Q: The target is the ACT domain-containing protein from the Bacteroidota/Chlorobiota group, possibly one domain of it, and the binder is a nanobody. Residues are numbered sequentially along each chain.

Target sequence: MAKTKRVTYFKTRVEDRPGALLALAQDLKSKELGLIALKGVSQGGHGEILVVAKNADKLREHWNAAGILAEEGTAFLISGTDKTGALVKSLEALKEAGVNIVAIEAVAAGEKFGTVVWVDPADIEKTAQALRVK

Starting binder, the first parent sequence: QVQLVESGGGLVQAGGSLRLSCAASGSTSNIFAMGWYRQAPGKQRELVAVILSEDLKFYADSVEGRSTISSDNAKNTVYLQLSSLKPEDTAVYYCNAASWYSRRSVRFERYWGQGTQVTVSS

The predicted pose of the binder on its target:
């Protein structure tokens, strides 16, 4: 069965070089933040990194204290055991609500799946309603 | 608690280089990040560079490719090497340290130096 919830993502930038993402992941692990998702995108010679963590407040404070928090926002986590059926149903709801997906990451492992969906900030409340998130 | 002393500022011609140093003293064991901010007249203080470890460094867009932050942990000192300096780099540069209250705390304190003036002439 699929569950959908709001999650907070945090954005920072790293040098676009070998090992930069590893170093960031090691730092996040050492702070025990509970990594849910990590997305790295090379852009303009830099790595833009988006992170979703179980302990969002701790990540916020960590990156604020270090001065590296570039952006914070809302995304949606869809998870469950019905991989394709649950995802298709969610995508249908977003289409009917007129929500354009900015980015999506879907991963399955065994019988479980997890999907993080990013939308335009103006569509956050519309997305939450379409996905029936409380 | 933590005292930060900057050095290395001064007047330099455009295209030149400077190396800023910041020595930390006092209760330094819980410091998890050190870095440099700058503030030009009439502008907000902005991040220049921060180091969490020698493998994890962050730079503002305005100095990327022209700056290197490094640390000497034995001396509790961080350095900022600036090169290809531009008049837009003119500002007071402040050293910063972020320190946890304790290992398990999410609360932190920021410590600031008094600042060092960097002036880039054309």
């Amino acid at each position: 069965m699929a569950k959908t919830k709001r999650v907070t993502y945090f954005k920072t930038r790293v040098e676009d070089r070998p090992g930069a993402l590893l170093a960031l992941a090691q730092d996040l692990k050492s702070k025990e933040l509970g990594l849910i998702a990590l997305k790295g995108v090379s852009q303009g010679g830099h790595g833009e990194i988006l992170v979703v963590a179980k302990n969002a407040d701790k990540l916020r404070e960590h990156w604020n204290a270090a001065g590296i928090l570039a952006e914070e926002g809302t995304a949606f986590l869809i998870s469950g055991t019905d991989k394709t059926g649950a995802l298709v149903k969610s995508l249908e709801a977003l289409k009917e609500a007129g929500v354009n997906i900015v980015a999506i990451e879907a991963v399955a492992a065994g019988e479980k799946f997890g999907t993080v969906v990013w939308v335009d900030p103006a569509d956050i409340e519309k997305t939450a309603q379409a996905l029936r998130v409380k | 608690q933590v005292q930060l002393v900057e050095s290395g500022g001064g007047l330099v011609q455009a295209g030149g280089s400077l190396r800023l140093s910041c020595a930390a003293s006092g209760s330094t064991s819980n410091i998890f990040a050190m870095g440099w901010y700058r503030q030009a007249p009439g502008k907000q203080r902005e991040l220049v560079a921060v180091i969490l470890s020698e493998d994890l460094k962050f730079y503002a867009d305005s100095v990327e490719g022209r700056s290197t932050i490094s640390s000497d942990n034995a001396k509790n000192t961080v350095y900022l090497q600036l090169s290809s300096l531009k008049p837009e780099d003119t500002a007071v540069y402040y050293c910063n340290a972020a320190s946890w209250y304790s290992r398990r705390s999410v609360r932190f304190e920021r410590y600031w130096g008094q600042g060092t003036q960097v002036t880039v002439s054309s």

A: Nothing here was measured in a laboratory: the structures and the effects on binding are all computational predictions.

Q: Take the first candidate, N96D, in the binder's CDR3. Could this replacement give the binder a tighter hold on the target?

A: No, a looser hold is predicted, so the parent sequence stays. The binder's Asn96 makes only slight contact with the target's Ala65, on a helix. With Asp96 the model finds no reliable placement, so no new contact can be read. One possible reason is charge: Asp adds a negative side chain facing a surface that already includes the target's acidic Glu61.

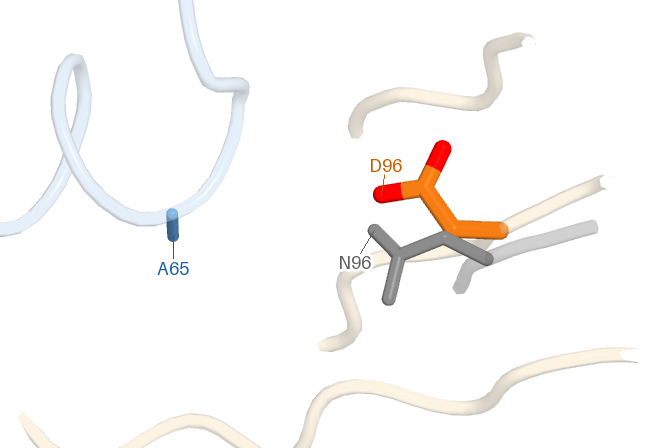
Close-up of N96D beside the target's Ala65, with the old side chain in gray, the new one in orange and the target's residue in blue. Only one of the repeated predictions is pictured each time, with dashes for its possible hydrogen bonds; the text counts only contacts that most of the models share.

Q: Next is Y59V, in CDR2. Choose one label for its effect on binding: beneficial, detrimental or neutral.

A: Detrimental, by prediction, and the parent sequence is unchanged. The binder's Tyr59 lies against the target's Glu15, on a strand. The model cannot place the Val59 version with confidence. Val is smaller and has no aromatic ring or hydroxyl, so it probably covers less of Glu15 and offers it nothing polar.

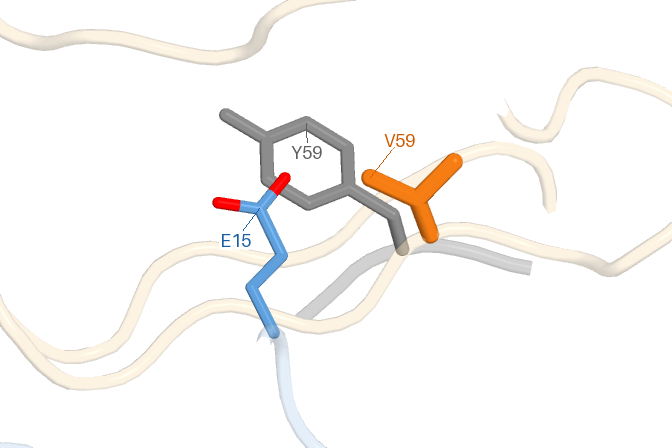
Close-up of Y59V beside the target's Glu15.

Q: D55F is also in CDR2. Is the D55F version expected to be a better binder than the parent sequence?

A: No, it's predicted to be a poorer binder and is set aside. In the parent sequence, the backbone of the binder's Asp55 hydrogen-bonds to the target's Arg17, in a loop. The Phe55 version has no dependable modelled pose. Changing a side chain does not directly remove a backbone bond, but it does remove a negative charge close to a positive Arg, which may be the cost.

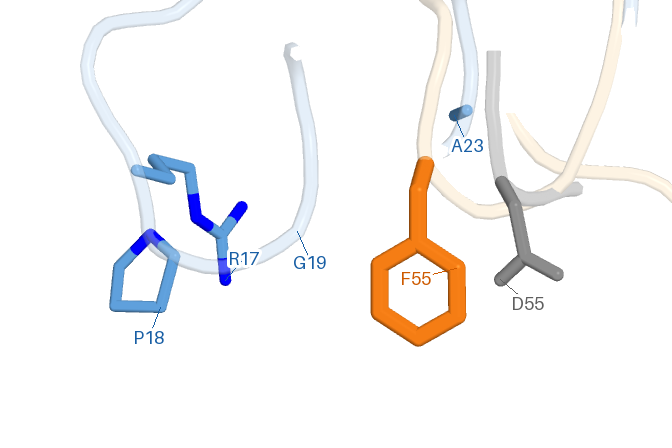
Close-up of D55F with the target's Arg17, Pro18, Gly19 and Ala23.

Q: Then F58H, again in CDR2. Any predicted binding penalty from it?

A: Yes, a penalty is predicted, and Phe58 is kept. The binder's Phe58 sits against the target's Thr12, Arg13 and Val14 on a strand and Ile68 in a loop. No trustworthy pose emerges for His58. His is more polar than Phe, so it is probably a weaker match for the greasy side chains of Val14 and Ile68.

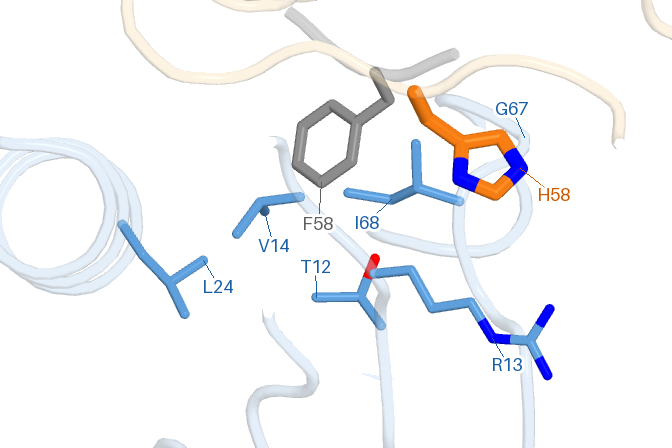
Close-up of F58H with the target's Thr12, Arg13, Val14, Leu24, Gly67 and Ile68.

Q: Back to position 55 with D55W. Does this replacement give the target a stronger predicted partner than the parent sequence?

A: No, a weaker one is predicted, and Asp55 remains. The starting contact is again the backbone hydrogen bond from the binder's Asp55 to the target's Arg17, and the Trp55 version cannot be positioned with any certainty. Like Phe, Trp is large, aromatic and uncharged, so the same inference fits: the site near Arg17 seems to favor a negative charge over a bulky ring.

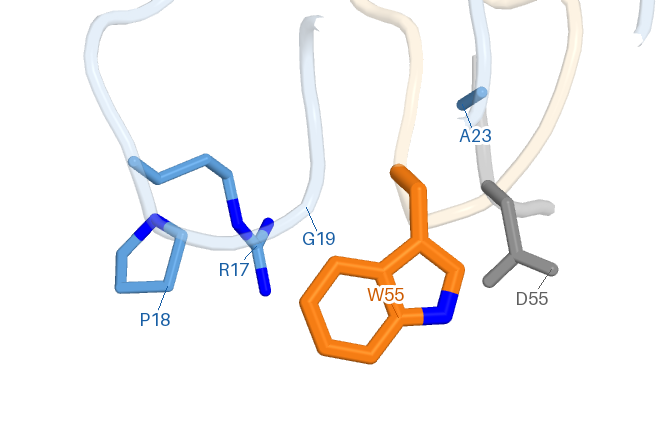
Close-up of D55W with the target's Arg17, Pro18, Gly19 and Ala23.

Q: The next candidate pairs two replacements, F58H/R110K, in CDR2 and CDR3. Could the pair give a tighter hold?

A: No, a looser hold is predicted, and neither replacement is carried forward. Phe58 has the contacts already described. The binder's Arg110 rests on the target's Ala65, and its side chain hydrogen-bonds to the backbone of Asn64 and Ala65. The double variant yields no pose firm enough to interpret. F58H was predicted to weaken binding by itself, so the pair shows little about R110K, which keeps the positive charge.

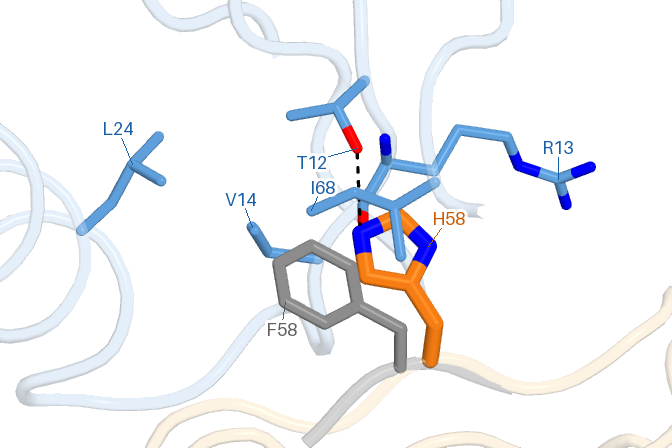
Close-up of F58H from the F58H/R110K candidate, with the target's Thr12, Arg13, Val14, Leu24 and Ile68.

Q: L52N replaces a CDR2 residue. Beneficial, detrimental or neutral?

A: Detrimental, as modelled, so Leu52 stays. The binder's Leu52 makes light contact with the target's Asp27, His62 and Ala66, all on helices. For Asn52 the prediction gives no settled arrangement. Asn is polar where Leu is greasy, so it may pay a cost for being buried without a clear partner, though the starting contacts are too slight to prove the point.

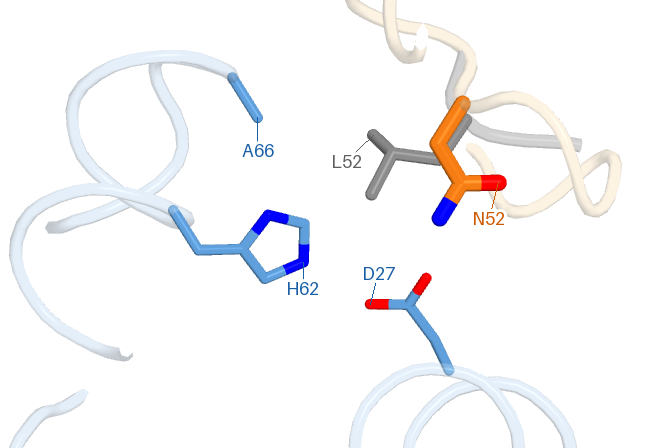
Close-up of L52N, laid onto the earlier design's pose, with the target's Asp27, His62 and Ala66.

Q: F32G, in CDR1, strips a side chain down to a hydrogen. Is this version predicted to be a better binder than the parent sequence?

A: Yes, it's the better binder by prediction, and F32G joins the parent sequence. The contacts do not explain why. The binder's Phe32 sat against the target's His62 and Ala65, while Gly32 has no lasting contact. Asp55 loses its backbone bond to Arg17, and the binder's Glu64 loses its hydrogen bond to His46. In return, the binder's Lys57 forms a backbone-to-backbone hydrogen bond with Glu15, but it also comes near the like-charged Arg17.

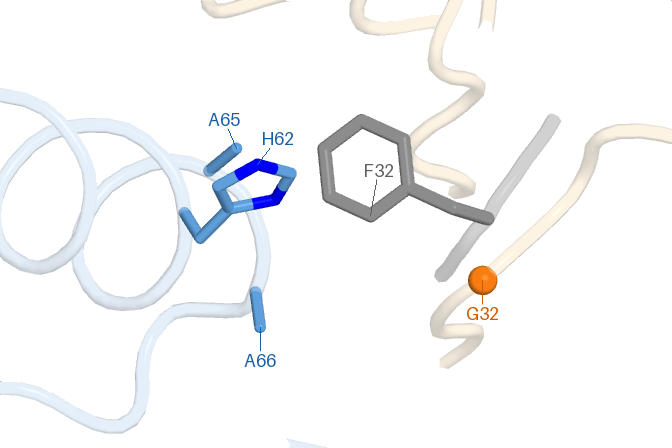
Close-up of F32G with the target's His62, Ala65 and Ala66.

Q: With Gly32 in place, N96K returns to position 96. Any predicted binding penalty?

A: None; a bonus is predicted, and N96K is carried forward alongside F32G. Asn96 only grazed the target's Ala65, whereas the side chain of Lys96 hydrogen-bonds to that residue's backbone. A longer, positively charged side chain probably suits this spot, in keeping with the poor prediction for negative Asp96. Elsewhere, the hydrogen bonds from Asp55 to Arg17 and from Glu64 to His46 return, while the Lys57 bond to Glu15 goes.

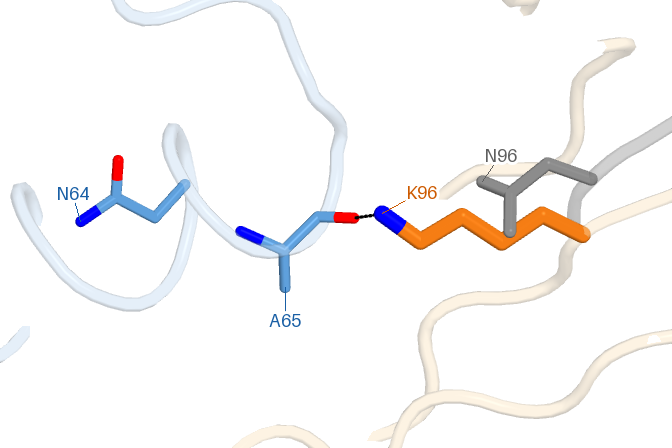
Close-up of N96K with the target's Asn64 and Ala65.

Q: R104K swaps one positive CDR3 residue for another. Does it make a stronger predicted partner?

A: No, an equivalent one, so the parent sequence stays as it is. Neither the binder's Arg104 nor Lys104 holds a steady contact with the target. With the charge kept and no contact at stake, a similar prediction is unsurprising.

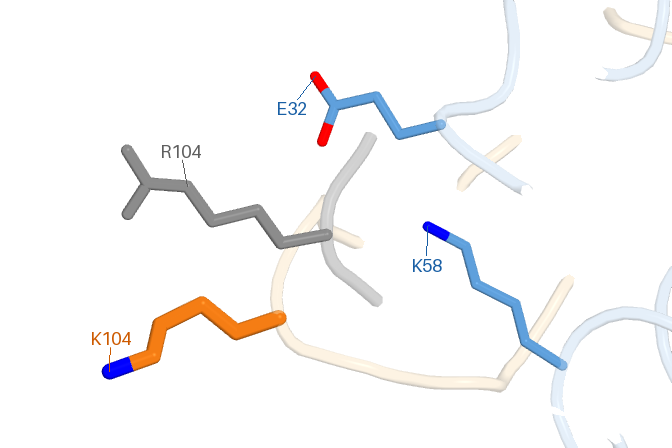
Close-up of R104K with the target's Glu32 and Lys58.

Q: D55Y/K57N makes two replacements in CDR2. Could they tighten the hold?

A: No, a much looser hold is predicted, and both are dropped. The backbone bond from Asp55 to the target's Arg17 disappears, and Tyr55 only skims Arg17, Pro18, Gly19, Ala20 and Ala23. Asn57 does gain a backbone-to-backbone hydrogen bond with Glu15, which Lys57 lacked in this parent. Loss of the negative charge near Arg17 again fits, but the pair cannot show how the damage divides.

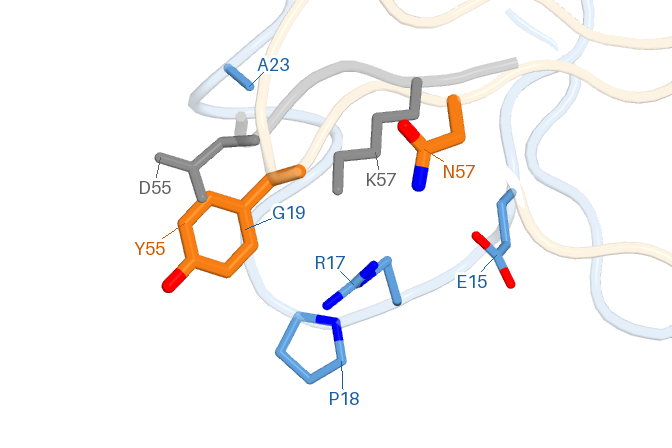
Close-up of D55Y/K57N with the target's Glu15, Arg17, Pro18, Gly19 and Ala23.

Q: L52Y puts an aromatic residue at position 52. Which label fits?

A: Detrimental, and strongly so by prediction; Leu52 is retained. Leu52 now rests on the target's Asp27. Tyr52 touches more, namely Asp27, Ala66 and Ile68, yet the whole modelled pose shifts. The binder's Ala33 loses Ala66, Asp55 loses its backbone bond to Arg17, and Val106 loses Asp57. The larger side chain probably does not fit without disturbing its neighbours.

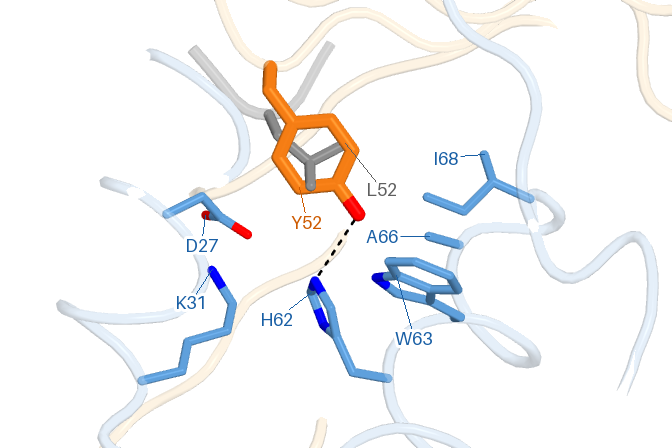
Close-up of L52Y with the target's Asp27, Lys31, His62, Trp63, Ala66 and Ile68.

Q: L52F/L56V changes two CDR2 leucines. Is that version predicted to be the better binder?

A: No, it's predicted to be a far poorer one, and the parent sequence keeps both leucines. Leu52 sits on the target's Asp27, and Leu56 covers Ala23, Leu24 and Asp27 on the same helix. The model offers no pose secure enough to show what replaces them. Phe52 may be too bulky, as Tyr52 appeared to be, and Val56 is smaller than Leu, but their shares cannot be separated.

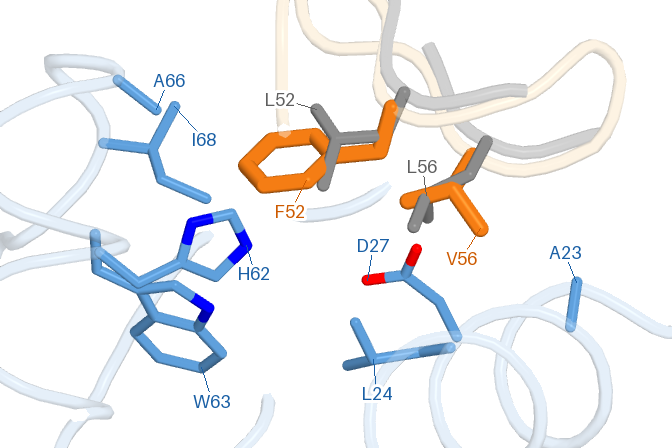
Close-up of L52F/L56V with the target's Ala23, Leu24, Asp27, His62, Trp63, Ala66 and Ile68.

Q: R110M removes a positive charge from CDR3. Any predicted penalty?

A: Yes, a penalty is predicted, and Arg110 stays. In this parent, Arg110 forms a salt bridge with the target's Glu61 and rests on Ala65. Met110, being uncharged, cannot form the salt bridge and only brushes Ala65. That loss may contribute, but the binder's Phe108 also loses contact with Lys31 and a backbone hydrogen bond to Glu61, so the cause is not settled.

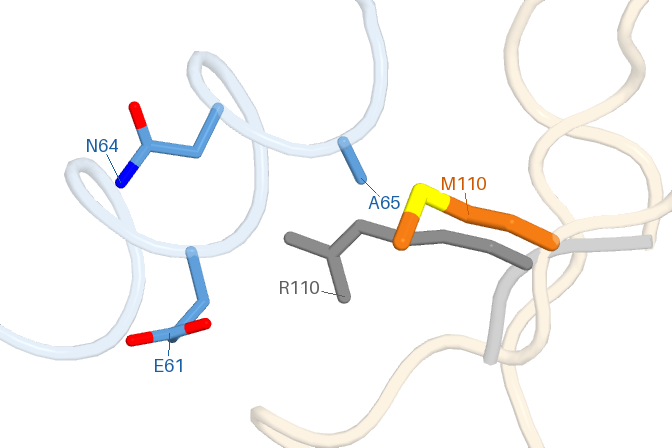
Close-up of R110M with the target's Glu61, Asn64 and Ala65.

Q: L52I/R110G combines a subtle CDR2 change with the loss of a CDR3 side chain. Does the pair make a stronger predicted partner?

A: No, an equivalent one, so the parent sequence is unchanged. Ile52 keeps the contact with the target's Asp27, as expected from a greasy side chain of the same size. Gly110 loses both the salt bridge to Glu61 and the contact with Ala65. Asp55 exchanges its backbone bond to Arg17 for a salt bridge with it, which might offset some of that loss. Losing Arg110's charge is therefore not always costly, at least alongside L52I.

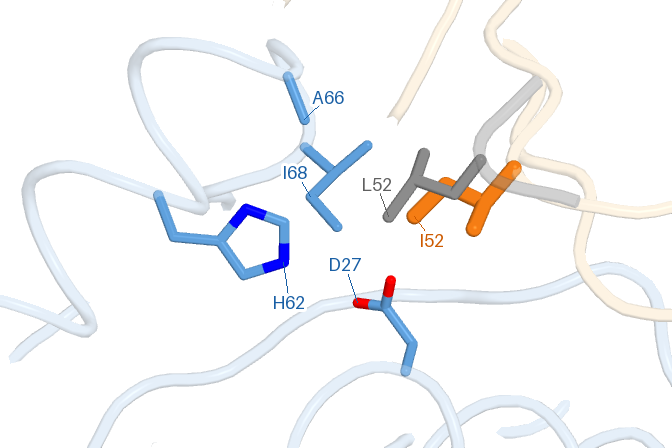
Close-up of L52I from the L52I/R110G candidate, with the target's Asp27, His62, Ala66 and Ile68.

Q: G32Y/V106G rebuilds a side chain in CDR1 and removes one in CDR3. Could this give a tighter hold?

A: Yes, a tighter hold is predicted, and both replacements enter the parent sequence. Gly32 barely met the target's Lys31. Tyr32 lies against Lys31, His62 and Ala66, and hydrogen-bonds both to His62 and to its backbone. Gly106 gives up Val106's contacts with Asp57 and Lys58. Asp55 now forms a salt bridge with Arg17. Tyr32's new contacts are a plausible source of the gain, but the two replacements were not tested apart.

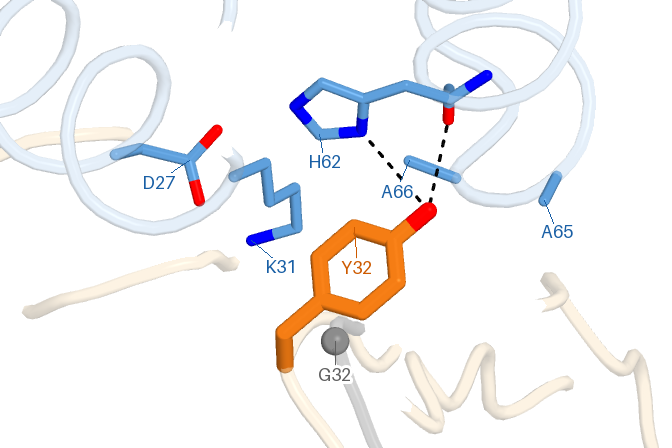
Close-up of G32Y from the G32Y/V106G candidate, with the target's Asp27, Lys31, His62, Ala65 and Ala66.

Q: Which design ranks best overall, and how does it differ from the start?

A: The last parent sequence does, with a predicted improvement over the start that is large. It carries F32Y, N96K and V106G relative to the starting binder.

Final binder: QVQLVESGGGLVQAGGSLRLSCAASGSTSNIYAMGWYRQAPGKQRELVAVILSEDLKFYADSVEGRSTISSDNAKNTVYLQLSSLKPEDTAVYYCKAASWYSRRSGRFERYWGQGTQVTVSS

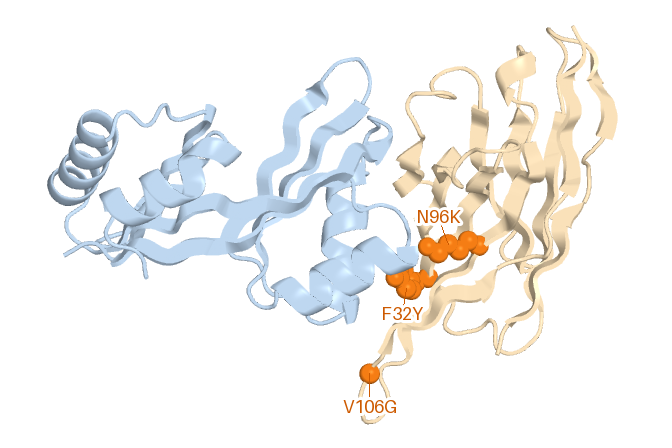
The whole final complex, with the target in pale blue, the binder in pale orange and the side chains that differ from the start as orange spheres.

Q: What, then, does this target want from a binder?

A: The predictions favor a greasy, well-fitted CDR2. Phe58 belongs against Val14 and Ile68, and polar His is disfavored. Position 52 favors a medium-sized aliphatic side chain: Leu serves, Ile appears tolerated, and Asn, Tyr and probably Phe do not. Leu56 covers the helix around Ala23 and Leu24, though its value was tested only in a pair. Tyr59 is preferred to Val beside Glu15.

Charge matters too. Asp55 should stay negative near Arg17, since every aromatic tried there was predicted to be worse. Position 96 favors positive Lys, which reaches the backbone near Ala65, over Asn, and disfavors Asp.

Position 32 is subtler: Gly was predicted to beat Phe, and Tyr, arriving with V106G, did better still. An aromatic ring that can also hydrogen-bond to His62 looks promising there, while Val106 seems dispensable in that setting. Arg110 is better kept than changed to Met, but Gly was tolerated alongside L52I, so its salt bridge is helpful at most, not essential. Arg104 can become Lys with little expected effect.